The target is the 2-isopropylmalate synthase LeuA allosteric (dimerisation) domain-containing protein from Actinomycetota.

Target sequence: MRSDSKGSTTISAQMLVGGKPRTLTGVGNGPIDAFVHALRNEFKVVFDVKDYVEHALSQGSEAMAVAYIEGADAEGNVRWGVGTDPSTITASLRAVLCAFERQGVAG

Starting binder sequence: MSKKEKKEEKKEIRKLLKLLKASLKKTKSTKTREVIIDIEDDKNGKKYRIRLYTLTAKEEIEETIKVLEKYLKNL

Folding the sequences together gives this model.
Amino acid sequence: MRSDSKGSTTISAQMLVGGKPRTLTGVGNGPIDAFVHALRNEFKVVFDVKDYVEHALSQGSEAMAVAYIEGADAEGNVRWGVGTDPSTITASLRAVLCAFERQGVAG
Amino acid sequence: MSKKEKKEEKKEIRKLLKLLKASLKKTKSTKTREVIIDIEDDKNGKKYRIRLYTLTAKEEIEETIKVLEKYLKNL
């Protein structure tokens, strides 16, 4: 459930879907939530977020984040995605895209 | 981060690594894409633009395995 007590996050993503440019928009209580909404709205699929885990794997001056997200589809099956990037936000966005691709909808 | 929290994190990482390795053999390559993401975060009054070249799901899994194995090896 989104909160509107302080504000929200809006995402506008430009990406190729089936080789054609698309602009996907979503609103949520943070960047990850907003991007999940954008993808659900665009592809008309169920992805009920069940877990989100993030690991900051810094060593010395090098930073790396790994994000894992899982959600349930319309049949209750758990689908997940992972993403890796020095930026936590980017790792999370990669994880969301991975989850939707593995669900078979982003193509 | 507490000793207990570090132990639990390592356990989660090993569990994730096992899942990824098991899934890699069944994951097909798809096409990469460039994604430009504009984020407007009203809570912080900030606007971001993230440009990323997405990896396929198989490539994300492979890269994540590499990163997690490196992390565990260096502990």
């Amino acid at each position: 459930m989104r909160s509107d007590s302080k504000g929200s996050t809006t995402i506008s993503a430009q990406m190729l879907v089936g080789g054609k440019p698309r602009t996907l928009t979503g609103v949520g209580n943070g960047p990850i939530d907003a991007f999940v909404h954008a993808l659900r709205n665009e592809f008309k699929v169920v992805f009920d977020v069940k877990d989100y885990v993030e690991h900051a794997l810094s060593q010395g001056s090098e930073a790396m984040a790994v994000a894992y997200i899982e959600g349930a589809d319309a049949e209750g099956n758990v689908r997940w995605g992972v993403g890796t990037d020095p930026s936590t936000i980017t790792a999370s966005l990669r994880a969301v895209l991975c989850a939707f691709e593995r669900q078979g909808v982003a193509g | 981060m507490s000793k207990k929290e570090k132990k639990e994190e390592k356990k989660e990482i090993r569990k994730l690594l096992k899942l990824l390795k098991a899934s890699l053999k069944k994951t097909k390559s798809t096409k990469t894409r460039e994604v430009i993401i504009d984020i407007e975060d009203d809570k912080n009054g900030k606007k971001y633009r993230i440009r990323l070249y997405t990896l396929t799901a198989k490539e994300e899994i492979e890269e994540t395995i590499k990163v997690l194995e490196k992390y565990l090896k260096n502990l």

Every structure and outcome described here is computed rather than measured.

## Step 1: Position 30

What happens with serine in place of Thr30, a binder loop residue that packs against and hydrogen-bonds to the target's Glu101? The mutation is predicted to be tolerated, and the starting design remains the reference. Serine loses the packing but keeps the hydrogen bond, so the hydroxyl seems sufficient in this setting.

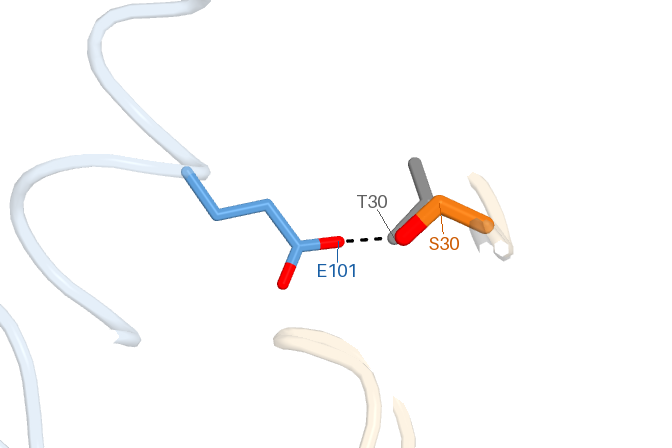
Serine (orange) in place of Thr30 (gray), with the target's Glu101 (blue). Dashes in these pictures mark polar contacts in a single prediction; the description keeps to bonds found in a majority of the models.

## Step 2: Position 38

Asp38, in the binder's first strand, pairs with the backbone of the target's Ser12. How does asparagine fare in its place? It ranks about the same and is not kept. The pairing persists, as expected of a bond that does not involve the side chain.

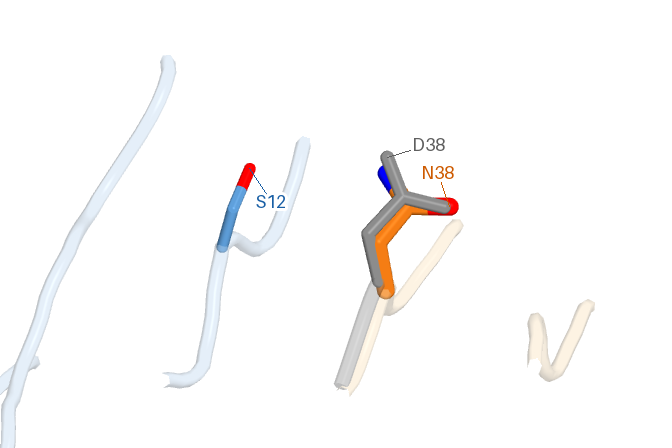
Asparagine in place of Asp38, with the target's Ser12.

## Step 3: Position 64

What does glutamine do in place of Thr64, which packs from the binder's second helix onto the target's Val66 and Val82? It comes out far behind in the prediction. Gln64 leaves both valines and only grazes the target's Gly83, Thr84 and Arg94. A long polar side chain probably fits this nonpolar patch poorly.

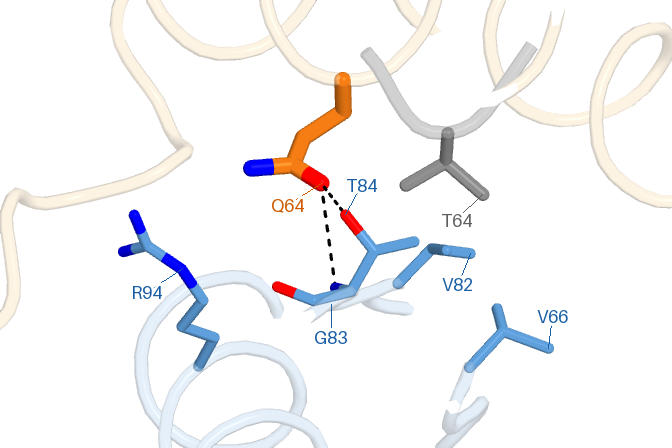
Glutamine in place of Thr64, with the target's Val66, Val82, Gly83, Thr84 and Arg94.

## Step 4: Position 55

The binder's loop residue Leu55 just brushes the target's Arg94 and Glu101. Does phenylalanine in its place make a difference? The ranking hardly moves, so the reference stands. The ring makes the same faint contacts, suggesting that extra bulk finds little to grip here.

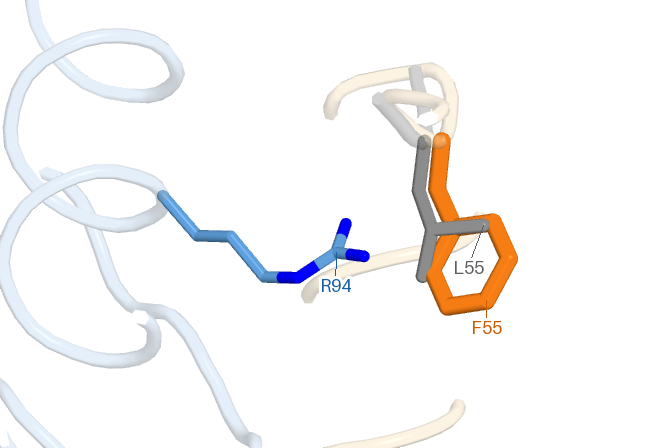
Phenylalanine in place of Leu55, with the target's Arg94.

## Step 5: Position 12

What about histidine in place of Glu12, which lightly touches the target's His55 from the binder's first helix? The calculation disfavors it. His12 makes no lasting target contact, and the binder's Glu9 loses its hydrogen bond to His55. An acidic neighbor may suit His55 better, though that bond also disappears in step 1 without penalty.

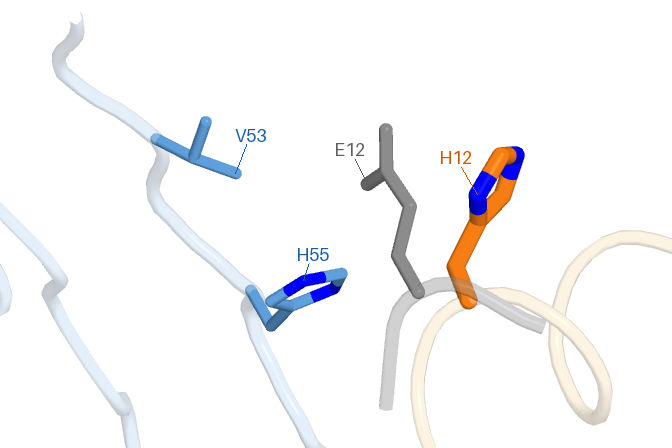
Histidine in place of Glu12, with the target's Val53 and His55.

## Step 6: Position 35

Val35, in the binder's first strand, rests on the target's Met15. What changes with methionine in its place? Predicted binding is about the same, and valine stays. Methionine also reaches the target's Phe35 and Leu97, but the cost of ordering a flexible side chain may offset the added packing.

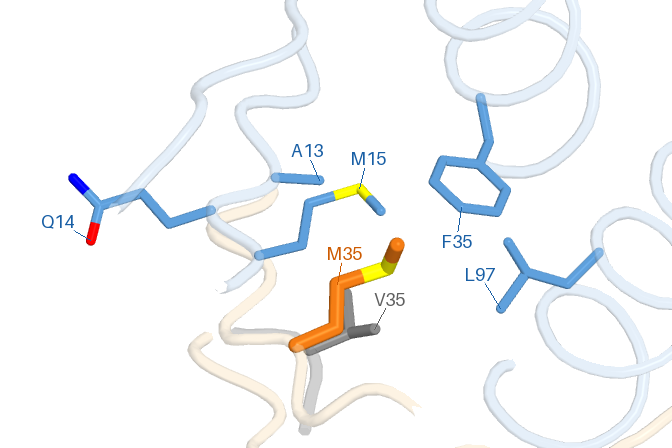
Methionine in place of Val35, with the target's Met15, Phe35 and Leu97.

## Step 7: Position 70

How does arginine behave in place of Lys70, which forms a salt bridge from the binder's second helix to the target's Glu62? The design ranks level with the reference, which is retained. Arg70 holds no steady target contact, so the bridge probably contributes little.

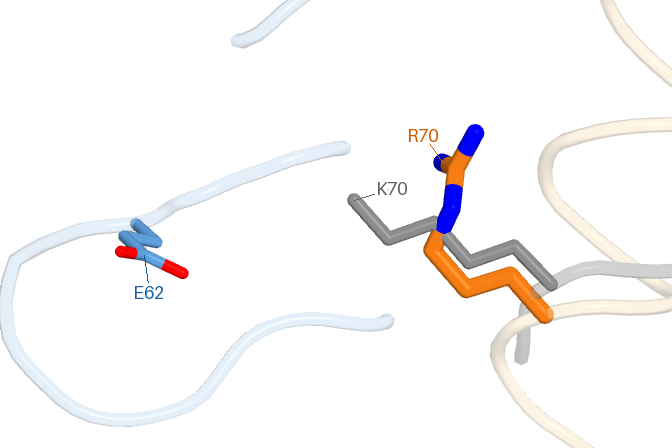
Arginine in place of Lys70, with the target's Glu62.

## Step 8: Position 13

Ile13, in the binder's first helix, packs against the target's His55. What follows from threonine in its place? The mutant ranks worse. Thr13 no longer stays in touch with the target, likely because it is too short and polar to cover the histidine ring.

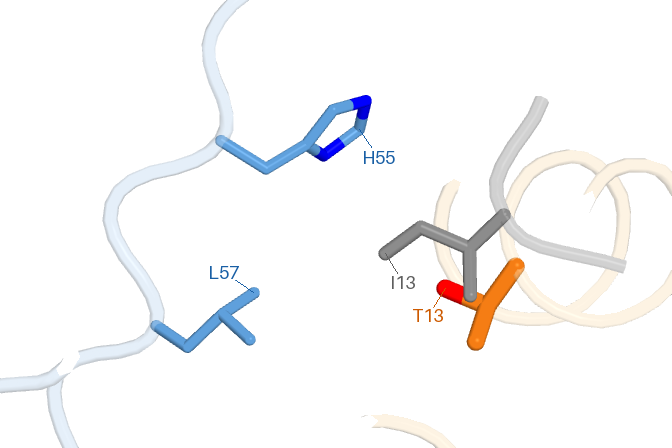
Threonine in place of Ile13, with the target's His55 and Leu57.

## Step 9: Position 42

Just beyond the binder's first strand, Asp42 packs on the target's Ser8 and pairs with its backbone. What does asparagine do in its place? It comes out ahead in the prediction and becomes the reference. Asn42 keeps those contacts and adds hydrogen bonds to the backbone and side chain of Ser8. Its amide can donate hydrogen bonds, unlike a carboxylate, which plausibly secures this end of the strand.

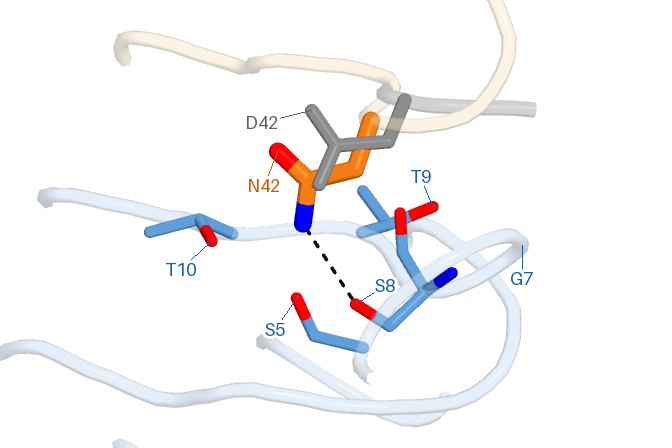
Asparagine in place of Asp42, with the target's Gly7, Ser8, Thr9 and Thr10.

## Step 10: Position 34

What is the effect of valine in place of Glu34, a binder strand residue that only skims the target's Gln14 and Met15? Predicted binding is weaker. Valine skims the same residues and Leu16, while the binder's Arg33 loses a hydrogen bond to the backbone of that target leucine. The effect may be indirect, since position 34's own contacts do not explain it.

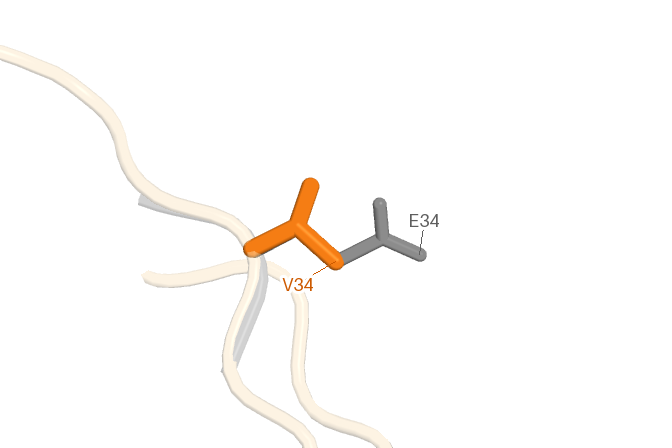
Valine in place of Glu34, with no target residue near enough to draw.

## Step 11: Position 50

Ile50, in the binder's second strand, sits loosely against the target's helical Ile89, Thr90 and Leu93. How does valine compare in its place? The calculation favors it, and it joins Asn42 in the reference. Val50 packs on Thr90 and Leu93, and the binder's Leu52 now meets Leu93 too. Nearer the first strand, the binder's Thr30 gains packing on the target's Arg102, and its Arg33 on Glu101. The smaller side chain may let the binder settle closer to this helix.

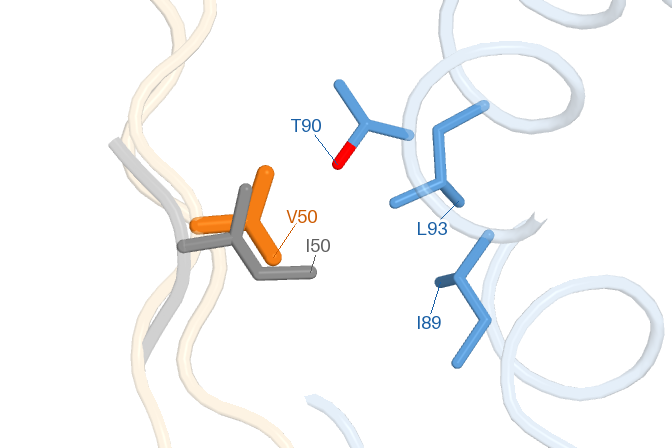
Valine in place of Ile50, with the target's Ile89, Thr90 and Leu93.

## Step 12: Position 30 again

The binder's Thr30 now packs on the target's Glu101 and Arg102. What does serine in its place do in this setting? It ranks far worse. Ser30 merely grazes Glu101, and the binder's Lys31 and Arg33 lose contacts as well. Serine preserves a hydrogen bond in step 1, but here the loop seems to depend on packing that needs threonine's methyl group. A mutation's effect can change as the design around it changes.

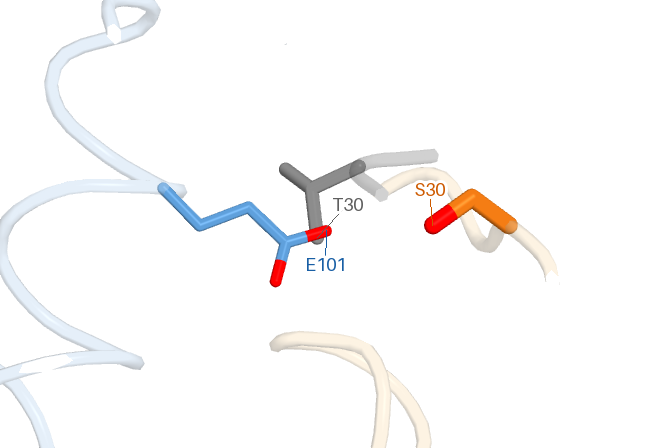
Serine in place of Thr30 beside the target's Glu101, with the old binder laid onto the new pose.

## Step 13: Position 33

Arg33, in the binder's first strand, packs on the target's Met15 and Glu101, forms a salt bridge with Glu101 and hydrogen-bonds to the Leu16 backbone. What happens with isoleucine in its place? The mutation is predicted to be very damaging. Only the Met15 packing survives, and the binder's Thr30 and Lys31 also shed contacts. Arginine's reach and charge probably let it tie the target's strand and helix to the binder at once.

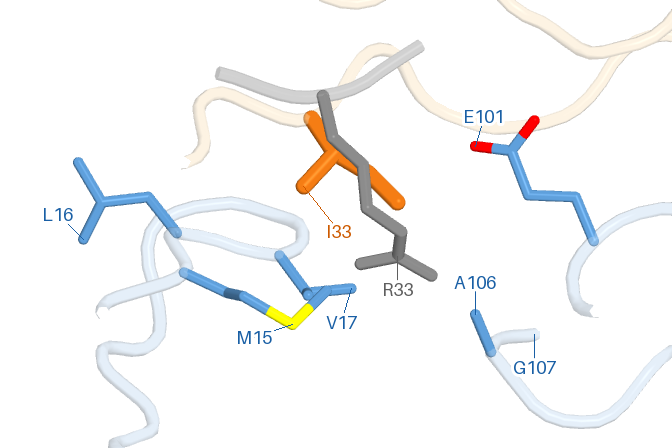
Isoleucine in place of Arg33, with the target's Met15, Leu16 and Glu101.

## Step 14: Position 34 again

How does asparagine fare in place of the binder's Glu34, still in faint contact with the target's Gln14 and Met15? It falls far behind in the prediction. Its own contacts are unchanged and leave the drop unexplained, but the binder's Thr30 loses packing on the target's Arg102, and its Arg33 on Glu101. Since valine also disturbs Arg33, glutamate may help position that neighbor.

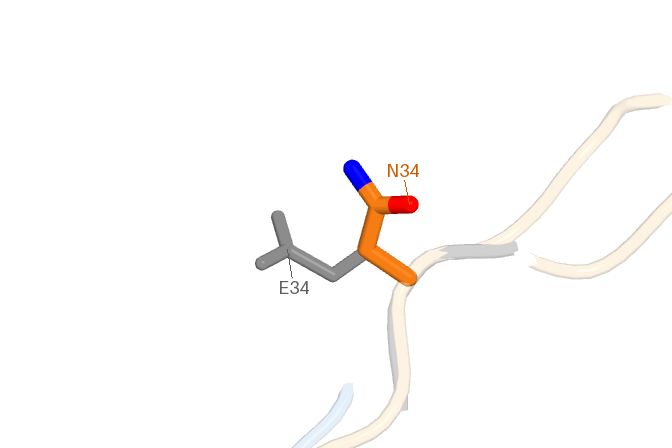
Asparagine in place of Glu34, with no target residue within drawing range.

## Step 15: Position 60

Glu60, in the binder's second helix, forms a salt bridge with the target's Arg94 and packs on Cys98. What does tryptophan bring in its place? Predicted binding is much weaker. The ring packs on both residues but cannot form the bridge, and the binder's Thr30 and Lys31 lose their packing on the target. Lost charge and added bulk could each be responsible.

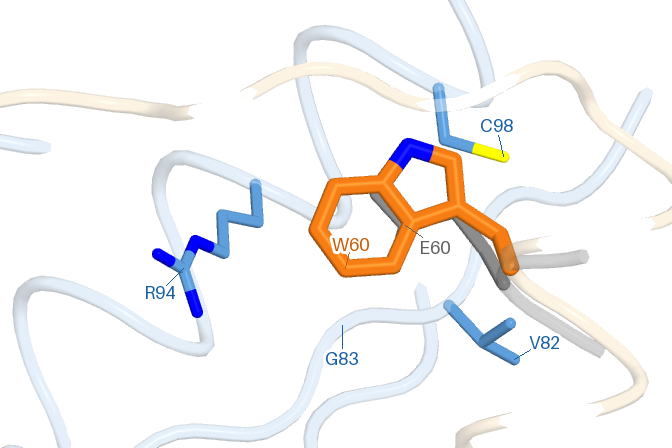
Tryptophan in place of Glu60, with the target's Arg94 and Cys98.

## Step 16: Position 67

What comes of asparagine in place of Val67, which packs from the binder's second helix onto the target's Met64 and Thr84? The calculation strongly disfavors it. Asn67 keeps its packing on Thr84 and adds a hydrogen bond, but it leaves Met64, and the binder's Thr64 slips off the target's Val66. The new bond apparently cannot repay the lost nonpolar packing.

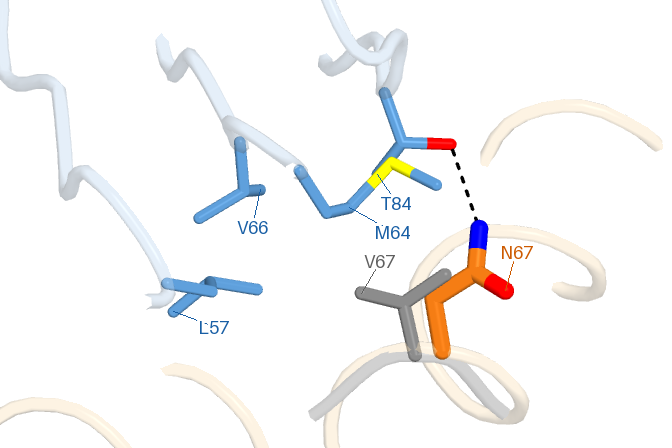
Asparagine in place of Val67, with the target's Met64, Val66 and Thr84.

## What the target wants

The best design carries asparagine in place of Asp42 and valine in place of Ile50, and it ranks far better than the start.

Final binder sequence: MSKKEKKEEKKEIRKLLKLLKASLKKTKSTKTREVIIDIEDNKNGKKYRVRLYTLTAKEEIEETIKVLEKYLKNL

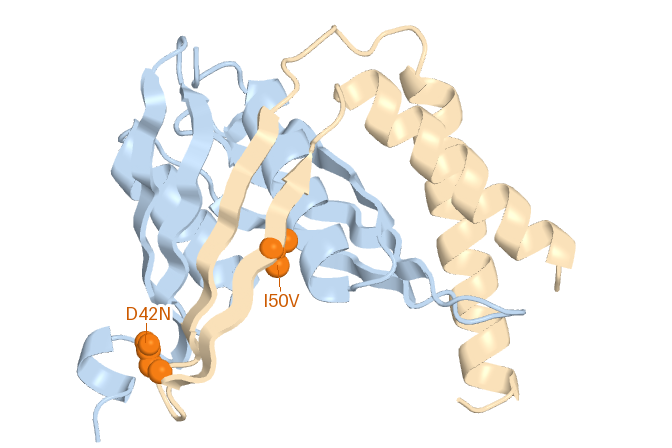
The final complex, with the target pale blue, the binder pale orange and the changed side chains as orange spheres.

The predictions favor a binder strand paired with the target's edge from Ser8 to Gln14, capped by an amide at binder position 42. The binder's Ile37 and Ile39 pack on the target's Ile11, and its Leu16, Leu19 and Leu20 cover Tyr68, Trp80 and Val82, though none of these binder residues is varied here.

Against the target's helix, the calculation prefers binder side chains with a compact nonpolar shape at 50, threonine's methyl at 30, and complementary charges at 33 and 60, facing Glu101 and Arg94. Against its sheet, it prefers small branched residues at binder positions 64 and 67, and isoleucine at 13 with glutamate at 12 beside His55.

The predictions argue against polar amides at binder positions 64 and 67, nonpolar replacements at 33 and 60, and changing Glu34 to valine or asparagine, however little it touches. Binder positions 35, 38, 55 and 70 accept the similar residues tried, with no predicted gain.